Mutating a Minibinder Against a CCL2-like Lectin

The target was a CCL2-like lectin domain-containing protein from Pleurotus, possibly a single domain of it. Its site combined strands bearing mostly nonpolar side chains with loops bearing nonpolar, polar and positively charged ones.

Target sequence: MASTTSRSAMFNQGTYYIVNRMLSSSGQKLALTFNGENNTVTVTLINATNQAWAIRDYSDGKTQTVSPVSSPHLQIGMGSGVIKVLSPGGYVWTLRNTPSGATYVRSTIQDGDVTVFWGLPEAQVDQAVGFGKEAANGNQRWVMIPA

Starting sequence of the 70-residue binder: DADKLIPSIEKILKKYAGQSPEVEKALKEFKILNAKIKAGNYTPAEYERFEKLQTFLDKADIKQTLKDNQ

The predicted pose of the binder on its target:
């Protein structure tokens, strides 16, 4: 059975801390943080509080939802230039591992839209998590730690 | 980011001496590769290995930080 089927395999469902590959200027780890419904997702210092995320397969067999463990009925969706935690609306993402073992999270292609990736405009505490076109830097790469 | 990660891992190894031989081994190799990359003296395979080691060390650092906060 060929390893080629692993290229189409979804990221494994589960609960994870999601930590940006880039460190802050002072070397701090920057973890994806839930800040309440309708609020922007940020990165903050790792402290285990509101930083565990449930990744669940979506019914299309291709994409996944991302929900805060503390409010599992909510989902990460798109805001204006940022990702936000919202009431369910079918917000789905493509999560894939890279050969380095880090993960990217990208949108799906839609009519007229460009594929965008979760990333940090700046690697700093309290930075809102944005999205942008694919870039060759680490701010669009995430380290996933089973929680 | 290697220059920031290395001191953090060294603190872990100092605090928990003898408990993490895999981390100690990975850090030694990571330092060597980091120096080669800074010097511009590396292959694509060496860069991929460097990034795999960085991910491993990142995970070790994060796991320890979570333990220390509990």
């Amino acid at each position: 059975m060929a390893s080629t089927t692993s290229r189409s395999a979804m990221f494994n469902q589960g609960t994870y801390y999601i930590v940006n590959r880039m460190l802050s200027s002072s070397g701090q780890k920057l973890a994806l943080t839930f800040n309440g419904e309708n609020n922007t997702v940020t990165v903050t210092l790792i402290n285990a509080t509101n930083q565990a995320w449930a990744i669940r397969d979506y019914s299309d067999g291709k994409t996944q939802t991302v929900s805060p463990v503390s409010s599992p009925h909510l989902q990460i969706g798109m805001g204006s230039g940022v990702i936000k935690v919202l009431s369910p609306g079918g917000y789905v993402w493509t999560l894939r591992n890279t050969p380095s073992g880090a993960t990217y999270v990208r949108s799906t292609i839609q009519d007229g839209d460009v594929t965008v990736f979760w990333g940090l405009p700046e690697a700093q505490v309290d930075q809102a998590v944005g999205f942008g076109k694919e870039a060759a830097n680490g701010n669009q790469r995430w380290v996933m730690i089973p929680a | 980011d290697a220059d920031k990660l290395i001191p953090s891992i060294e603190k872990i190894l100092k605090k928990y001496a003898g408990q993490s031989p895999e981390v100690e081994k990975a850090l030694k190799e990571f330092k060597i590769l980091n120096a080669k990359i800074k010097a511009g003296n590396y292959t694509p395979a060496e860069y991929e290995r460097f990034e795999k080691l960085q991910t491993f060390l990142d995970k070790a650092d994060i796991k320890q930080t979570l333990k220390d906060n509990q």

The binder's third helix lay across target residues V19, I46, V143 and I145 and reached the target's R21 and K29, while its first helix met the target loop around L23. All structures and effects on binding were computed predictions, not measurements. Each variant was made from, and compared with, the best design so far, called the parent sequence.

Predicted binding after L5I in helix 1 and T65G in helix 3 was worse than that of the parent sequence. L5 had grazed target L23 and K29, and T65 had rested on target I46, but neither replacement held a steady contact. Glycine may also have loosened the helix, although the two effects could not be separated.

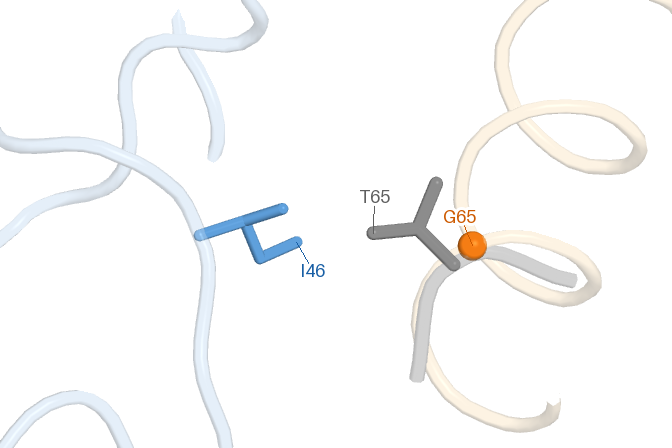
T65G beside target I46, with the old side chain gray, the new one orange and the target blue. Here and below, any dashes link polar atoms that lie close in one sampled model; the text goes by what most predictions agree on, which may be fewer bonds.

Binding was modelled for K4N in helix 1 with K59F in helix 3, which together neither helped nor hurt. N4 kept the hydrogen bond to the target's S24 backbone but lost target S25, and F59 kept target I145 but lost V143. The parent sequence was retained.

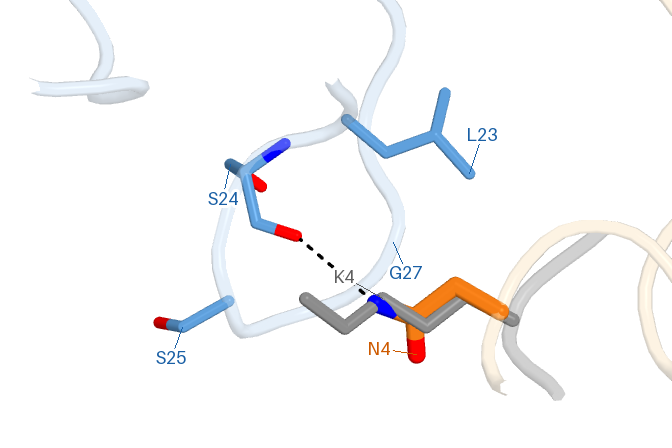
K4N with target L23, S24, S25 and G27.

Carrying Q54Y in helix 3, the predicted complex appeared more stable than that of the parent sequence. Both side chains lay against target R21, but an aromatic ring plausibly offered arginine a broader surface. The gain came even though binder E51 and T55 lost hydrogen bonds to R21, and Q54Y was carried forward.

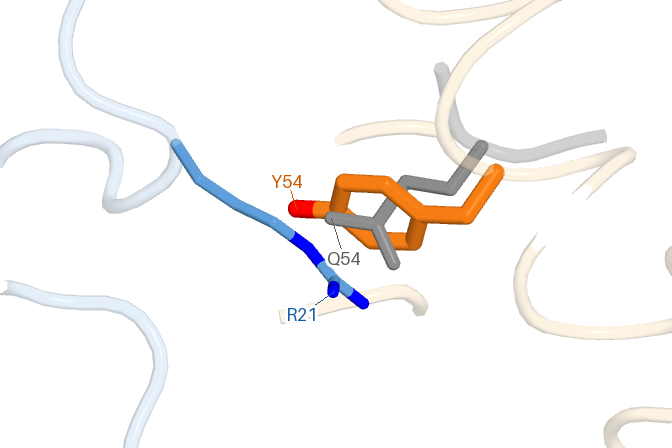
Q54Y beside target R21.

The variant with E51N and N69Y, both in helix 3, was predicted to bind less tightly than the parent sequence. Position 51 exchanged a salt bridge with target R21 for a hydrogen bond. Position 69 gave up a hydrogen bond to the target's I46 backbone for packing against I46 and N47. Either exchange could have been responsible.

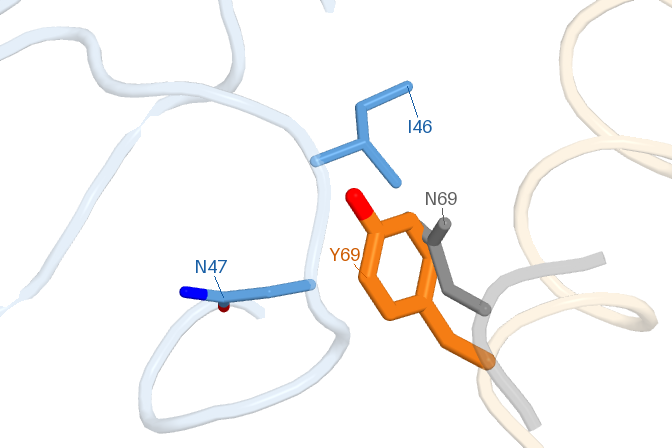
N69Y with target I46 and N47.

Computed binding after K59E and I62W in helix 3 was far worse than that of the parent sequence. K59 had touched target V143 and I145, while I62 had nestled among those two and target V19, K29 and I46. The variant could not be placed reliably on the target, so crowding by tryptophan remained only a plausible explanation.

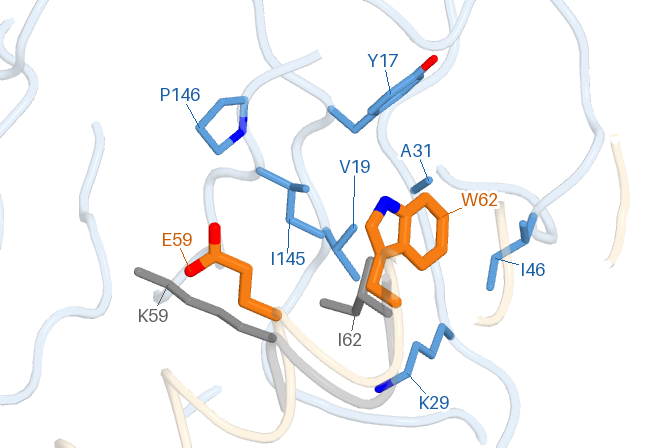
I62W and K59E with target residues including V19, K29, I46 and I145.

Binding was evaluated for S8R in helix 1 with K59I in helix 3, a pair predicted to help. S8 had made no lasting contact, whereas R8 reached target L23 and K29, despite the latter's like charge, and hydrogen-bonded to the target's G27 backbone. I59 covered target V143 and I145 as lysine had, but with a wholly nonpolar side chain. Neither mutation could be credited alone, and both were kept.

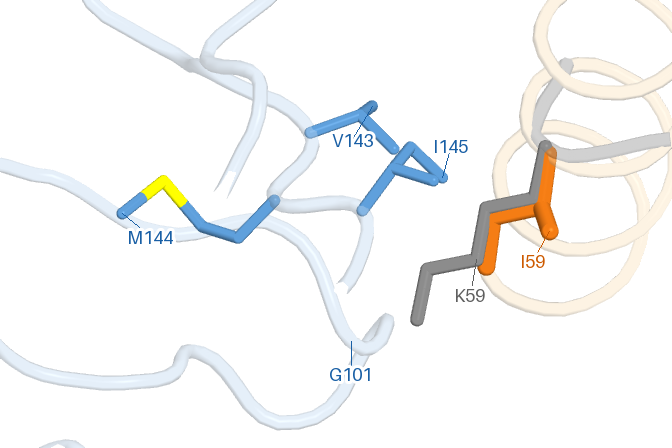
K59I with target G101, V143, M144 and I145.

With Y54H, the modelled complex appeared less stable than that of the parent sequence. Histidine still lay against target R21 and added a hydrogen bond to it, while binder T55 and D58 gained polar contacts with the same arginine. These apparently did not compensate for losing the larger tyrosine ring.

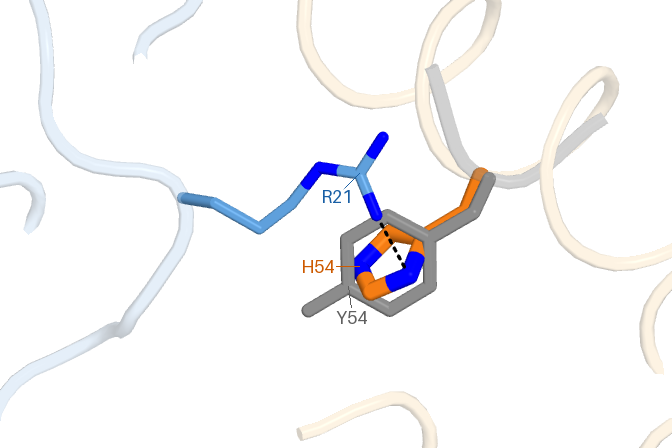
Y54H beside target R21.

The D61L variant, altered in helix 3, was predicted to bind more tightly than the parent sequence. Aspartate had formed a salt bridge with target K29, and leucine kept only the packing. Lysine has a long hydrocarbon stem, which a nonpolar neighbor may have covered without the cost of stripping water from a carboxylate. Binder D1 also gained contact with target M22. D61L joined the parent sequence.

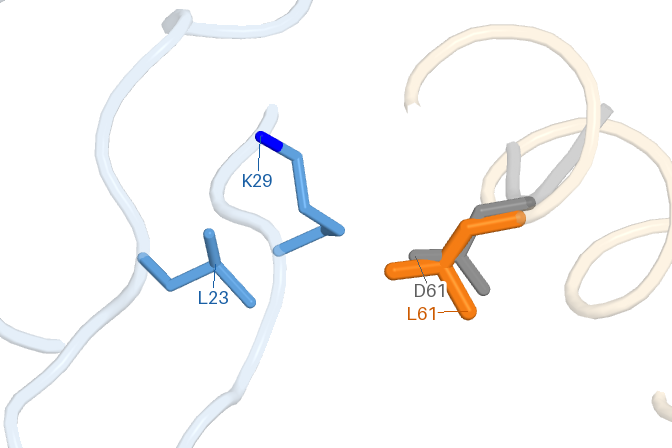
D61L with target L23 and K29.

Predicted binding after Y54W was worse than that of the parent sequence. Tryptophan stayed against target R21 but lacked the hydrogen bond that tyrosine by now made to its backbone, and binder D1 lost contacts with the neighboring target loop. A larger ring thus seemed no substitute for tyrosine's shape and hydroxyl group.

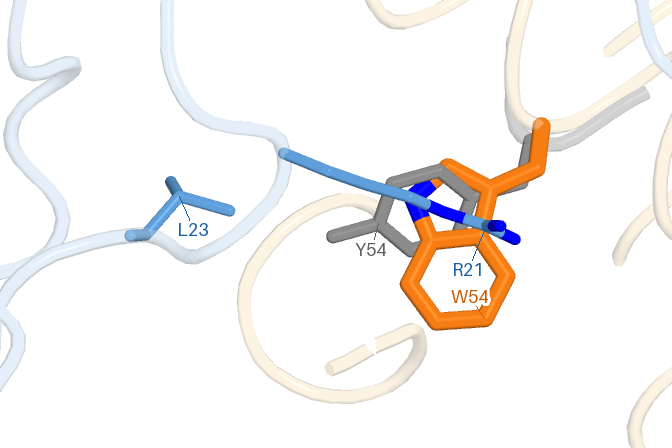
Y54W with target R21 and L23.

Binding was computed for D58Y in helix 3, which hurt it. Tyrosine replaced a salt bridge to target K29 with packing across target V19, N20, R21, L23 and V143 and a hydrogen bond to the N20 backbone. However, binder I62 lost touch with target K29 and I46, suggesting that the ring gained its contacts at a neighbor's expense.

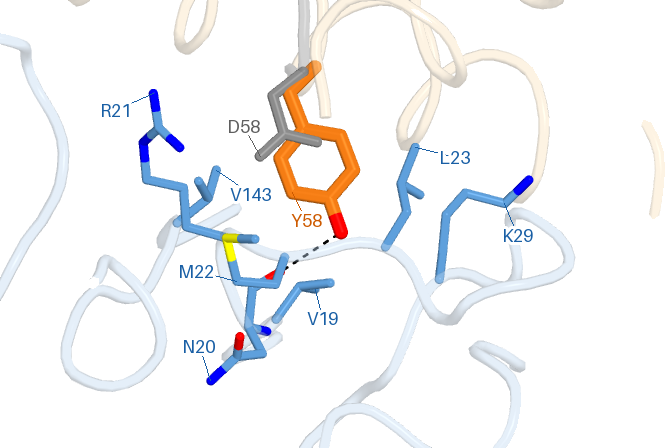
D58Y with target residues including V19, N20, R21, K29 and V143.

Carrying L5W, the predicted complex appeared far less stable than that of the parent sequence. Tryptophan pressed against target L23, which leucine had only brushed. Meanwhile, binder K4 lost L23, binder D1 lost target M22, and binder Y54 lost its hydrogen bond to target R21. The added bulk may have unsettled both helices against this loop.

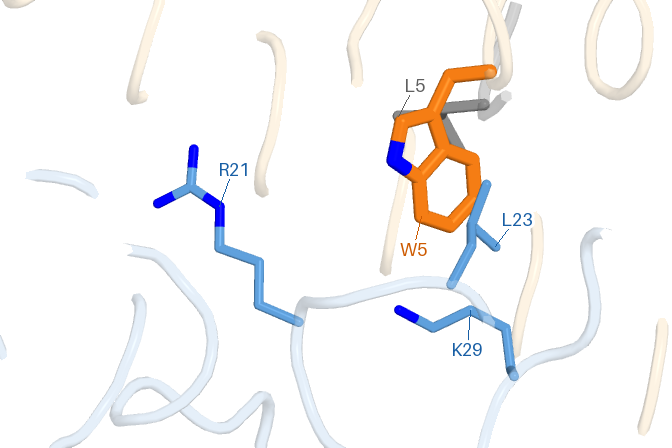
L5W with target R21, L23 and K29.

The variant with L5F and Y54R was expected to bind less tightly than the parent sequence. F5 settled on target L23, and binder D1 and K4 again lost loop contacts. R54 preserved the packing and backbone hydrogen bond with target R21 but brought positive charge close to it and to target K29. Crowding, repulsion or both could have contributed.

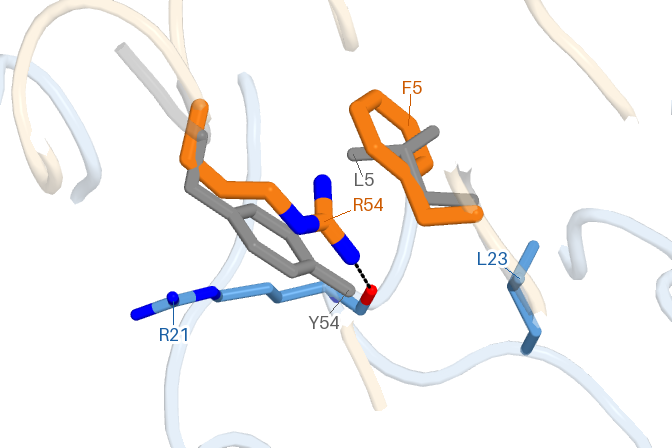
Y54R and L5F with target R21 and L23.

Modelled binding after I62L was far worse than that of the parent sequence. Leucine retained target V19, K29, V143 and I145 but no longer reached I46. That loss alone seemed small for so large an effect, suggesting that the site depended on isoleucine's particular branching.

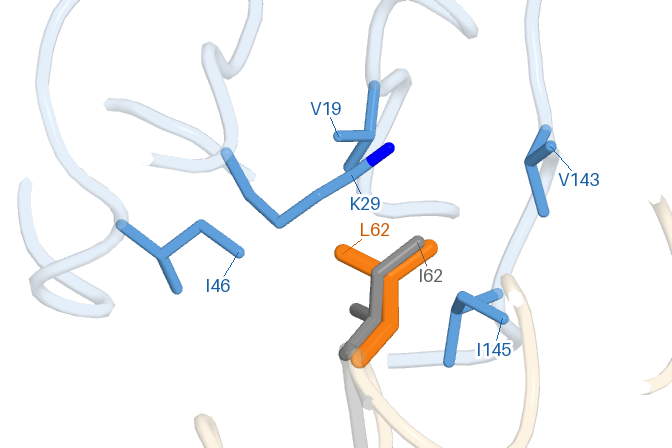
I62L with target V19, K29, I46, V143 and I145.

Binding was evaluated for K4F, which was predicted to weaken it. Phenylalanine kept lysine's contact with target L23 and added target S25. Binder D1, however, lost its packing against target M22 and its hydrogen bond to the L23 backbone, which may have outweighed the addition.

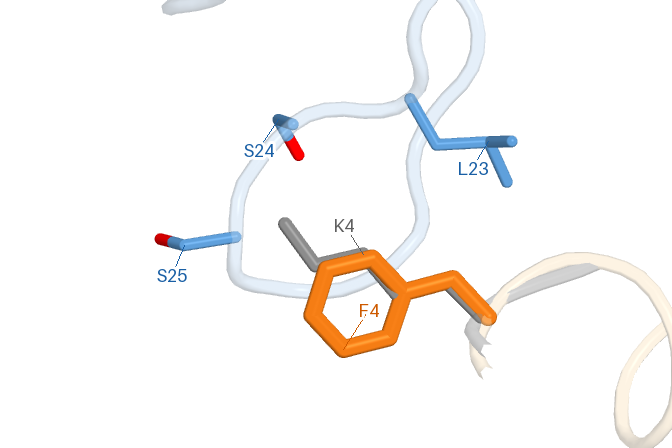
K4F with target L23, S24 and S25.

With L61E, the computed complex appeared far less stable than that of the parent sequence. Glutamate kept the packing against target K29 and restored a salt bridge, yet binder D1 and Y54 lost their hydrogen bonds to the target backbone. Both acidic residues had now fared worse than leucine, supporting the inference that nonpolar cover mattered more here than charge pairing.

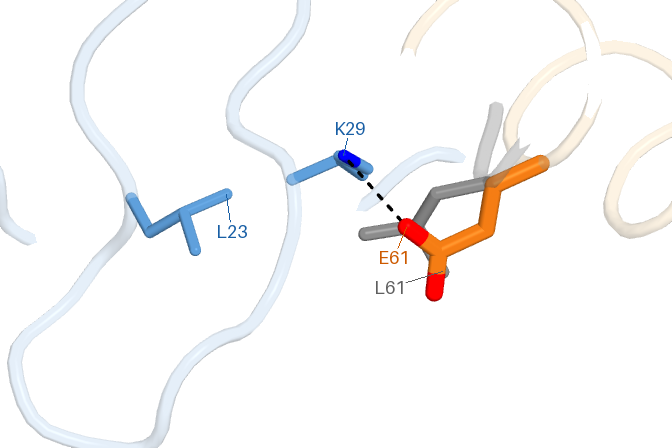
L61E with target L23 and K29.

The I59Q variant was predicted to bind about as tightly as the parent sequence. Glutamine kept target I145 but lost V143, while binder D58 picked up V143 and binder K63 picked up I145. These neighbors may have made up the difference. The parent sequence kept I59.

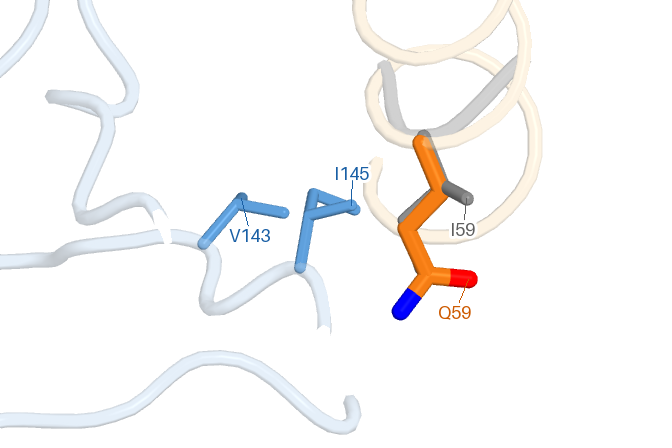
I59Q with target V143 and I145.

Predicted binding after R8W in helix 1 and K52R in helix 3 was worse than that of the parent sequence. W8 retained the hydrogen bond to the target's G27 backbone and added packing there, and R52 touched target S100 as lysine had. The contacts did not explain the decline.

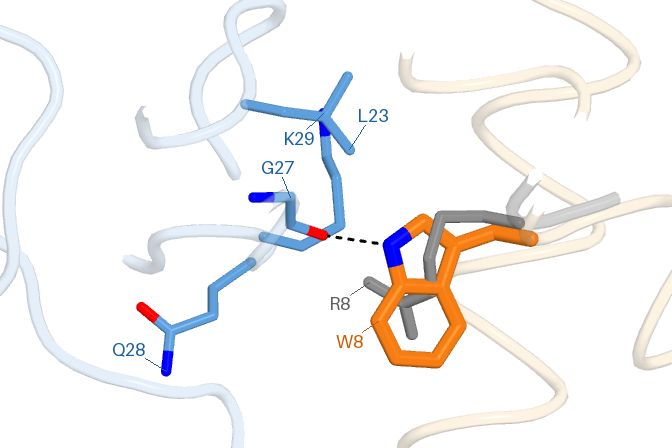
R8W with target L23, G27, Q28 and K29.

The best design carried S8R, Q54Y, K59I and D61L. Its interface was modelled with confidence, and its predicted binding was far better than that of the starting design.

Final sequence: DADKLIPRIEKILKKYAGQSPEVEKALKEFKILNAKIKAGNYTPAEYERFEKLYTFLDIALIKQTLKDNQ

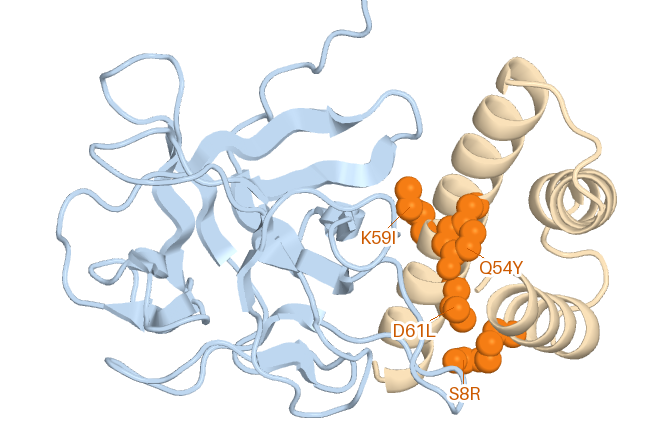
The final complex, with the target pale blue, the binder pale orange and the side chains changed from the start as orange spheres.

Overall, the predictions favored an interface carried by binder helix 3, with isoleucine at position 62 seated among target V19, K29, I46, V143 and I145. They preferred nonpolar leucine at 61 against target K29, and tyrosine at 54 against target R21 over glutamine, histidine or tryptophan. Position 59 was more tolerant, accepting isoleucine or glutamine. Around this core, the favored binder kept acidic E51 and D58 paired with target R21 and K29, respectively, and its T65, L66 and N69 against target I46. Its D1, K4 and R8 held the target loop from M22 to G27, although the benefit of R8 was seen only together with I59.

The predictions disfavored even a conservative leucine at binder position 62, an acidic side chain at 61, and bulky aromatic rings at 4, 5 and 58, where new contacts came with the loss of existing ones.